# Side-chain swaps in an antibody Fv against HmoA

The target was the heme-degrading monooxygenase HmoA from Luteibacter.

Target sequence: MTTPSDPNDSPTPPTPAPGFAVIYRWRIHAGREADFVAAWSRITGLLKSERGSLGARLHRGQDGIWYSYAQWSTEAARAEAFSLGPVDEAAQAVMKDAIAESFPEIPLEPVVDLLIRA

Starting Fv, numbered sequentially along each chain: VH: QVQLQQWGAGLLKPSETLSLTCGVYGESLSKFSWSWVRQPPGKRLEWIGEIFLDIYRNYHPSLKSRVTISLDMSKNQFSLNLTSVTAADTAVYFCARVLGYLGEWLDPWGQGTLVTVSS VL: DIQMTQSPSFVSASVGDRVTITCRASQGIYHGVAWYQQKPGKAPKLVIYATKFLKSGVPSRFSGSGSGTEFTLTISSLQPEDFATYYCQHYNNYLSFGQGTKLEIK

Predicted complex (target, then binder):
């Protein structure tokens, strides 16, 4: 006699819930925006696939400042990821070279998530 | 474990060129950015600059016209040249590995080299 | 440019004391601060990175905290090997260090 297998009883790999978010803010050198986007995208993709990032979104503000919203399970998870060295040294160098000015990060505690997912 | 060891001439006359070398052991130069920092006697640490391969260099604005940081990939070494030295350049010089998301801290450091510029 | 100012410049304390060193930035900090310990004749050693995280191998009596423009390093029970000068450090395009706090045994 076999026990029926409920598809909902199968283990699902855990995806850590975001417990920490942060907004980064930058001004980018004129003419370097495409380089910045490419480098940021490469680094963020690797942080997501290799170092526990829960993803990020990059925005161009109407004020001329660029905003990145990034999510992590904890602030410690972010600190660990950054302590392991660059995920891509060439991309990091391009990103650094494109940045004209950095502003203080804004740490956030996620409270409610009502975003529409595609 | 990454270890840094440094060497170079420690006594210079004014107008000479300071030249120091840092050997990197246990890790490839290509995996990190690398930095030089100096400390005048009894004063705070002063960042000099950093380098990543042939792609990125950044120097403190007050030193940019006199400083060059270079790599020797075949020896896994990087170096500091500071031209036209004066007594104000007397300091202990340290090499260090750059860490963080955008290079926010240094670990580990070399043992330091005292460079004295005579009057 | 963000200027880093430490206080106090000098601390005289006894073994077992709680010691707090403050670092103030002239404006908000991009990614927190690092703290370094330097003993006479030696290179600095990283103690705290990203404001509050201990480097592996650093004793748990060390802690960091702060946000915005004010950051602290605390040693909860001072030991003889903790006699050193302590530096805070910030990054924004280049590294900036505080002037240091010399910690001496009373």
């Amino acid at each position: 006699m076999t026990t029926p297998s409920d598809p909902n009883d199968s283990p699902t790999p855990p995806t850590p819930a975001p417990g920490f978010a942060v907004i980064y803010r930058w001004r980018i050198h004129a003419g370097r925006e495409a380089d910045f986007v490419a480098a940021w995208s490469r680094i963020t993709g690797l942080l997501k696939s290799e170092r526990g990032s829960l993803g990020a979104r990059l925005h161009r503000g109407q004020d001329g400042i660029w905003y990145s919203y990034a999510q992590w399970s904890t602030e410690a998870a972010r600190a660990e990821a950054f302590s392991l060295g660059p995920v891509d040294e060439a991309a990091q160098a391009v990103m650094k070279d494109a940045i004209a000015e950095s502003f203080p990060e804004i740490p956030l505690e996620p409270v409610v998530d009502l975003l529409i997912r595609a | 474990q990454v270890q840094l060891q440094q060497w170079g001439a420690g006594l210079l006359k004014p107008s000479e060129t300071l030249s120091l070398t840092c050997g990197v052991y246990g890790e490839s130069l290509s995996k990190f950015s690398w930095s030089w920092v100096r400390q005048p006697p009894g004063k705070r640490l002063e960042w000099i600059g950093e380098i990543f391969l042939d792609i990125y260099r950044n120097y403190h604005p007050s030193l940019k016209s006199r400083v060059t940081i270079s790599l020797d990939m075949s020896k896994n070494q990087f170096s500091l040249n500071l031209t036209s030295v004066t007594a104000a350049d007397t300091a202990v010089y340290f090499c260090a590995r750059v860490l963080g998301y955008l290079g926010e801290w240094l670990d580990p450091w070399g043992q330091g080299t005292l460079v004295t510029v005579s009057s | 440019d963000i200027q880093m100012t430490q206080s106090p410049s000098f601390v005289s304390a006894s073994v077992g004391d709680r010691v707090t060193i403050t670092c103030r930035a002239s404006q908000g900090i991009y990614h927190g601060v690092a703290w370094y310990q330097q003993k006479p004749g030696k290179a600095p050693k990283l103690v705290i990175y990203a404001t509050k995280f201990l480097k592996s191998g650093v004793p748990s009596r060390f802690s960091g905290s702060g946000s915005g423009t004010e950051f602290t390093l605390t040693i909860s029970s001072l030991q003889p090997e903790d006699f050193a000068t302590y530096y805070c450090q910030h990054y924004n395009n280049y590294l900036s260090f505080g002037q240091g706090t010399k910690l001496e045994i009373k």

All structures and all effects of sequence changes were inferred from computed predictions, not measured.

## Step 1: light-chain Y49->F

The Y49->F variant was predicted to bind on par with the parent sequence, which was retained. Both rings packed against target A79 and S83, so the hydroxyl at this framework position seemed dispensable.

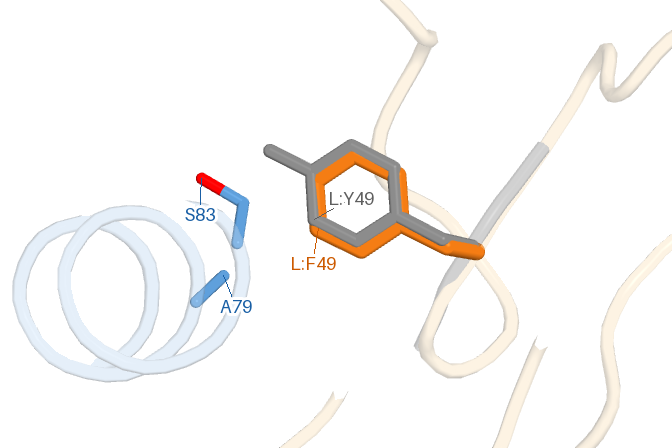
Light-chain Y49->F beside target A79 and S83, with the old side chain gray, the new one orange and target residues blue. Dashes in these pictures mark polar contacts in a single prediction; only those that persist from model to model count as bonds in the text.

## Step 2: heavy-chain V98->L + light-chain H31->S

The result was improved predicted binding, and this variant became the parent sequence. Heavy-chain position 98, in CDR-H3, made no steady target contact with either side chain. In CDR-L1, histidine had grazed target Y24, R78, F82 and E105, whereas serine brushed only E105. Packing also shifted around CDR-H2, but the contacts did not clearly explain the gain.

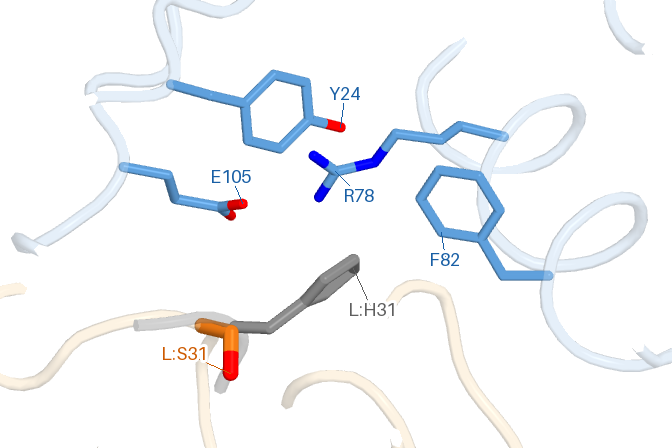
Light-chain H31->S with target Y24, R78, F82 and E105.

## Step 3: light-chain I29->V + Y94->R

Relative to the parent sequence, predicted binding improved, and both swaps were carried forward. In CDR-L1, isoleucine had grazed target P104, and valine grazed P104 and E105. Neither residue at position 94, in CDR-L3, held a steady contact. A salt bridge appeared between heavy-chain K31 and target E89, so the benefit may have been indirect.

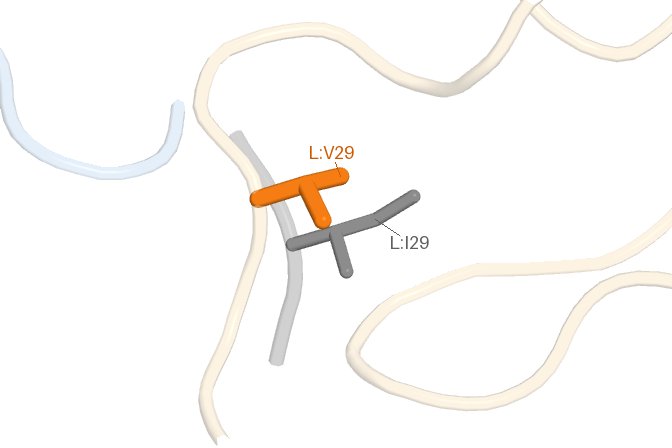
Light-chain I29->V, with no target residue near enough to be drawn.

## Step 4: heavy-chain F52->M + light-chain Y30->N

These swaps made the Fv bind about as before in the model, and the parent sequence stood. Methionine, flexible and hydrophobic, preserved the CDR-H2 packing on target P86, E89, Q92 and A93. Asparagine lost the tyrosine's hydrogen bond to target W26 but added packing on F103. It kept the S102 contact and the backbone hydrogen bond with E105, which may have mattered more.

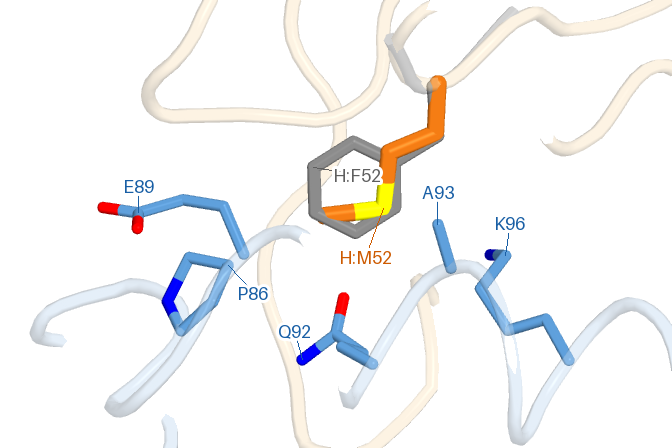
Heavy-chain F52->M with target P86, E89, Q92, A93 and K96.

## Step 5: light-chain Y30->N + F53->Y

The computed change was a large decrease in binding, and the pair was dropped. N30 again traded target W26 for F103, now also reaching P104. In CDR-L2, Y53 kept the packing on target E75, A76 and A79 and added a hydrogen bond to the A76 backbone. Heavy-chain K31 lost its salt bridge. Because N30 had been tolerated in step 4, suspicion fell on Y53, though it was not tested alone.

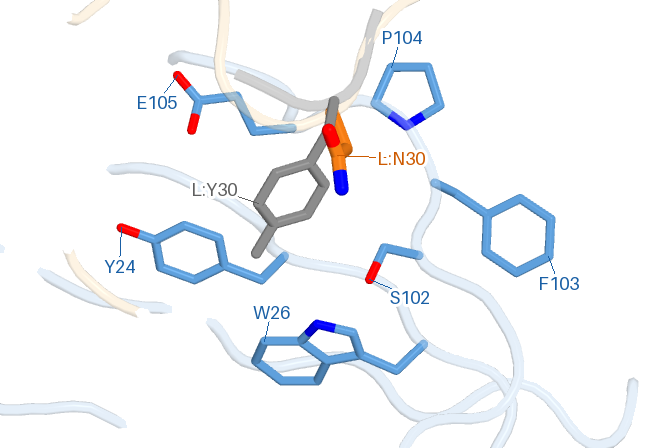
Light-chain Y30->N with target Y24, W26 and S102 through E105.

## Step 6: heavy-chain S30->T + light-chain Y49->P

This variant was expected to bind more weakly than the parent sequence and was set aside. Threonine in CDR-H1 only skimmed target E89, as serine had. Proline gave up the ring's packing on target A79 and S83, the likelier cause of the decline.

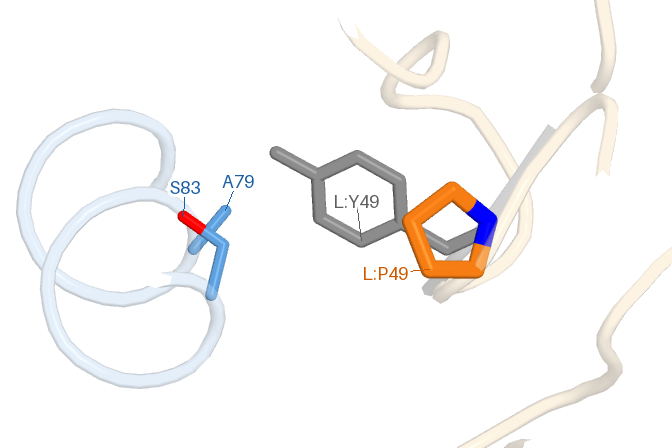
Light-chain Y49->P with target A79 and S83.

## Step 7: heavy-chain I55->V + light-chain Y49->L

The outcome was poorer predicted binding, so neither swap was kept. In CDR-H2, isoleucine had covered target A90, A93 and V94, while the shorter valine just reached A93. Leucine only grazed target A79 and S83. Both swaps thinned the packing against helices, and either could have been responsible.

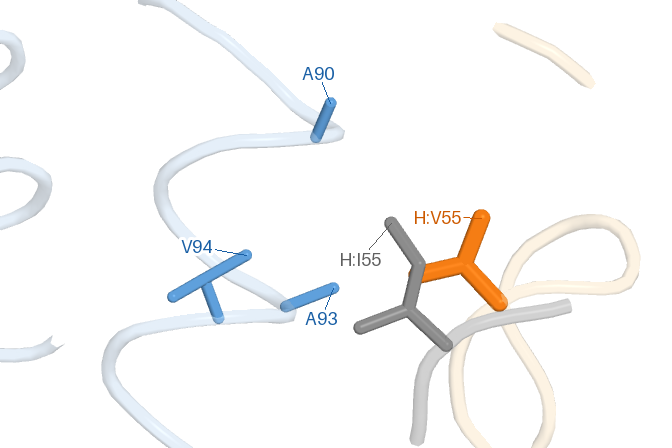
Heavy-chain I55->V with target A90, A93 and V94.

## Step 8: heavy-chain Y101->W + light-chain Y30->V

Modelled binding deteriorated, and the parent sequence was retained. In CDR-H3, tyrosine had packed on target Y24, W26, F82 and M95. Tryptophan held only the last two, plus the backbone hydrogen bond to Q92, suggesting that the larger ring fitted poorly. Light-chain V30 added packing on target F103 but could not hydrogen-bond to W26, so both swaps cost contact with that residue.

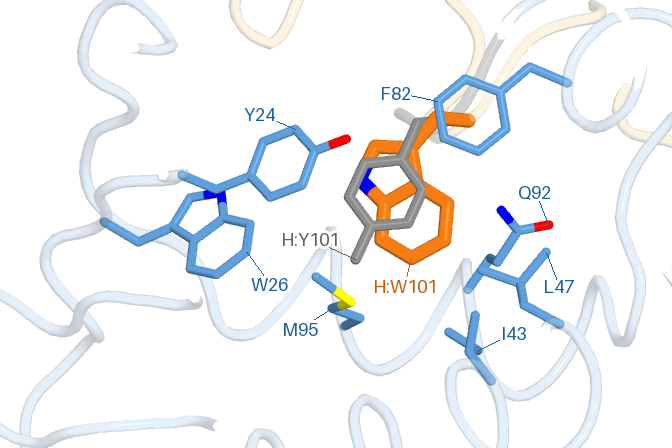
Heavy-chain Y101->W among target Y24, W26, F82, Q92 and M95.

## Step 9: heavy-chain Y56->W

This swap made the Fv bind worse in the prediction and was discarded. Tryptophan kept the CDR-H2 packing on target K96 and D97 and added A93. Heavy-chain K31 lost its salt bridge and F52 left target P86, but the contacts gave no firm explanation.

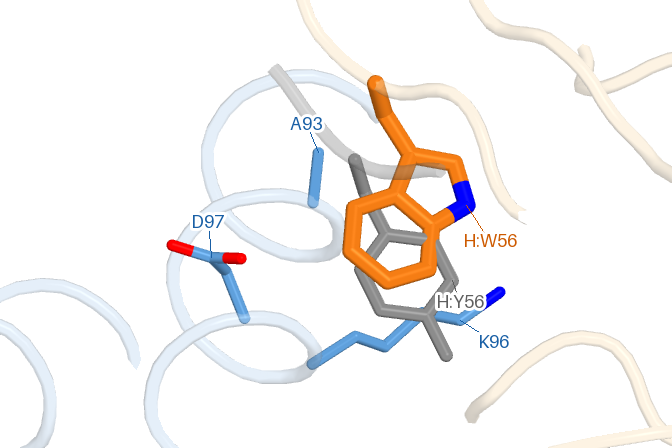
Heavy-chain Y56->W with target A93, K96 and D97.

## Step 10: heavy-chain S33->G

Computed binding increased, giving a new parent sequence. Serine in CDR-H1 had only brushed target K96, whereas glycine made a backbone hydrogen bond to target E89. Heavy-chain G100 also gained one to target Q92. Removing the side chain probably let the backbone approach the helix. The K31 salt bridge and the F52 contact with target P86 vanished here too, so neither appeared essential.

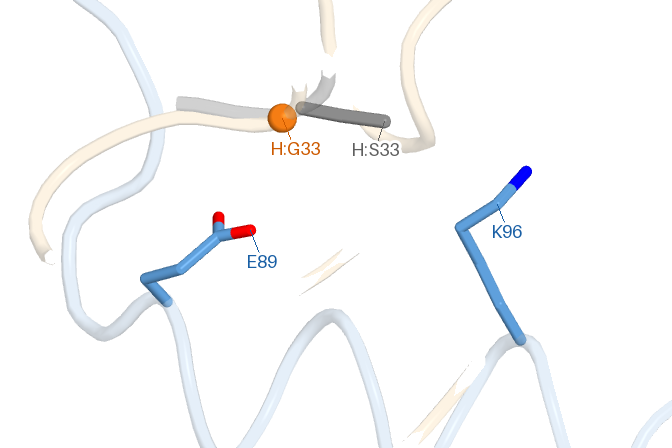
Heavy-chain S33->G with target E89 and K96.

## Step 11: heavy-chain K31->I + G33->F

This variant was predicted to bind far more weakly and was rejected. Isoleucine, like lysine, only grazed target P86 and E89. Phenylalanine replaced the glycine's hydrogen bond with packing on target E89, Q92, A93 and K96, while heavy-chain F52 lost the last three. The new ring seemed to have crowded out its neighbor.

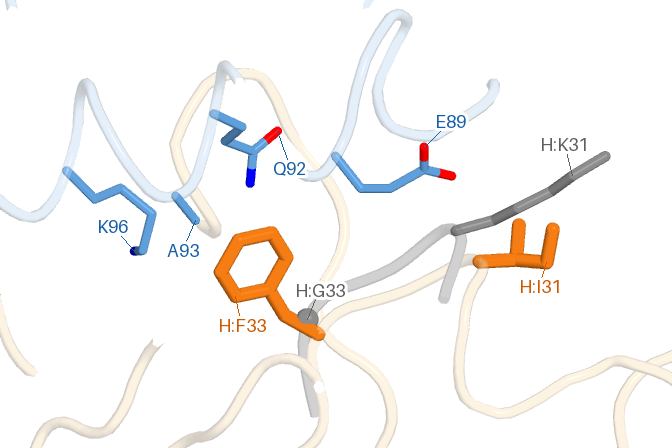
Heavy-chain K31->I + G33->F with target E89, Q92, A93 and K96.

## Step 12: heavy-chain K31->R

Predicted binding was essentially unaffected, and lysine stayed. It had only skimmed target P86 and E89. Arginine lay near the like-charged target R51 without evident penalty, as might suit a peripheral position.

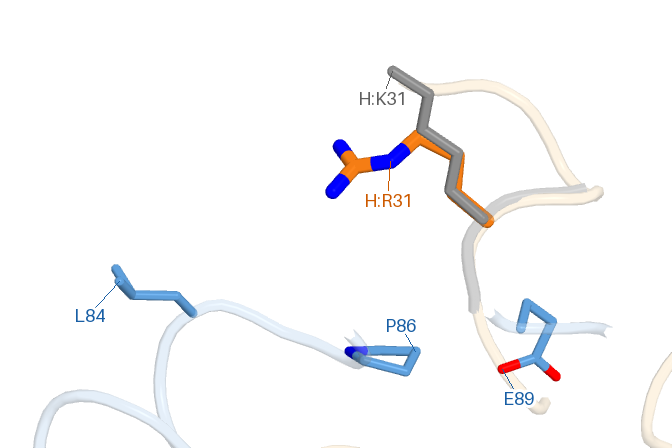
Heavy-chain K31->R with target L84, P86 and E89.

## Step 13: heavy-chain K31->T + light-chain Y30->N

Modelled binding remained about level with the parent sequence, which was kept. Threonine grazed the same target residues as lysine. Asparagine again exchanged the hydrogen bond to target W26 for packing on F103 and P104, preserving the backbone bond with E105. This second tolerated appearance strengthened the case against Y53 in step 5.

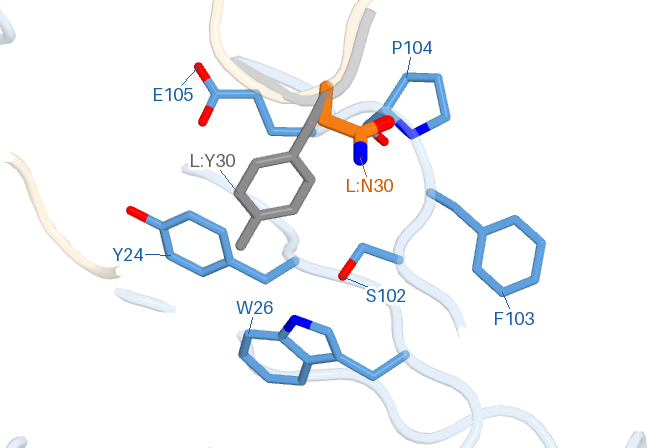
Light-chain Y30->N with target Y24, W26 and S102 through E105.

## Step 14: light-chain Y30->F

The swap made little difference to predicted binding and was not adopted. Lacking a hydroxyl, phenylalanine packed on target Y24 and W26 instead of hydrogen-bonding to W26. The S102 contact and the backbone bond with E105 survived.

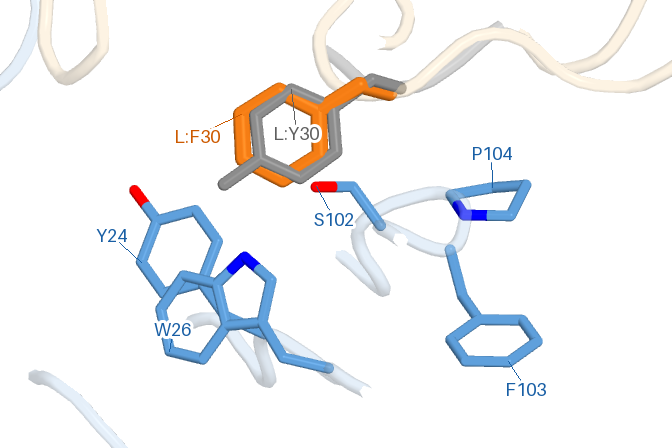
Light-chain Y30->F with target Y24, W26, S102, F103 and P104.

## Step 15: heavy-chain F52->L + Y56->H

The computed change in binding was negligible, and the parent sequence stood. Leucine kept target Q92 and A93 while exchanging K96 for E89. Histidine kept target K96 and D97, adding A93 and a hydrogen bond to D97. Light-chain Y91 lost its hydrogen bond to target K96, so gains and losses may have balanced.

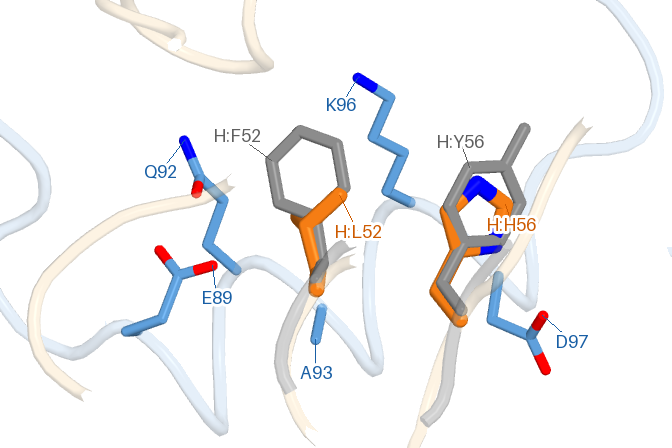
Heavy-chain F52->L + Y56->H with target E89, Q92, A93, K96 and D97.

## Step 16: heavy-chain I55->L + Y101->V

This variant was expected to show weaker binding and was dropped. Leucine held target A90 and A93 but missed V94. Valine kept target F82 and the backbone bond to Q92 but lost Y24, W26 and M95. Either loss of hydrophobic packing could have contributed.

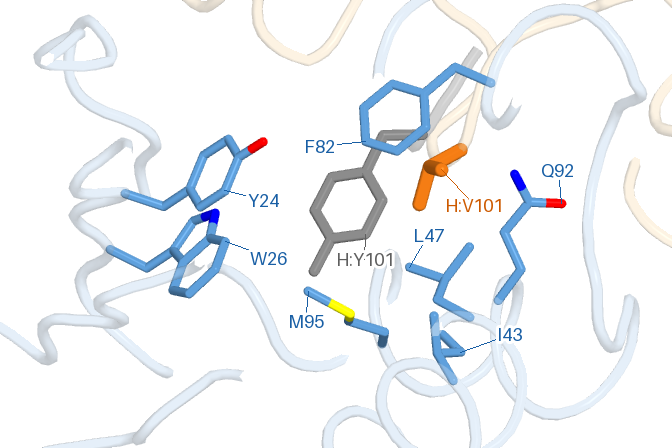
Heavy-chain Y101->V among target Y24, W26, F82, Q92 and M95.

## The resulting design

The best design was the step 10 variant, carrying heavy-chain S33->G + V98->L and light-chain I29->V + H31->S + Y94->R. It was predicted to bind far better than the starting Fv, with a confidently modelled interface.

Final Fv: VH: QVQLQQWGAGLLKPSETLSLTCGVYGESLSKFGWSWVRQPPGKRLEWIGEIFLDIYRNYHPSLKSRVTISLDMSKNQFSLNLTSVTAADTAVYFCARLLGYLGEWLDPWGQGTLVTVSS VL: DIQMTQSPSFVSASVGDRVTITCRASQGVYSGVAWYQQKPGKAPKLVIYATKFLKSGVPSRFSGSGSGTEFTLTISSLQPEDFATYYCQHYNNRLSFGQGTKLEIK

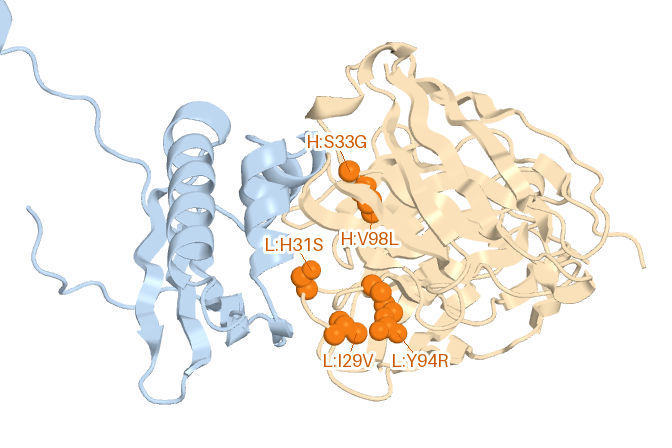
The whole final complex, with the target pale blue, the Fv pale orange and the changed side chains as orange spheres.

## What HmoA wants from a binder

Along the target helix from E89 to D97, the predictions favored glycine at heavy-chain 33 and isoleucine at heavy-chain 55, covering A90, A93 and V94. Heavy-chain 52 accepted phenylalanine, methionine or leucine, and 56 accepted tyrosine or histidine. Target K96 was held by a salt bridge from heavy-chain E50 and a hydrogen bond from light-chain Y91.

Tyrosine was favored at heavy-chain 101, against target Y24, W26, F82 and M95. On the light chain, the predictions favored an aromatic ring at 49, over target A79 and S83, and phenylalanine at 53, beside the K52 salt bridge to target E75. Light-chain 30 took tyrosine, phenylalanine or asparagine, each keeping the backbone bond with target E105, and heavy-chain 31 was similarly permissive.

The predictions disfavored tryptophan at heavy-chain 56. On the less certain evidence of paired swaps, they also disfavored bulk at heavy-chain 33, the replacements tried at heavy-chain 55 and 101, proline or leucine at light-chain 49, and tyrosine at light-chain 53.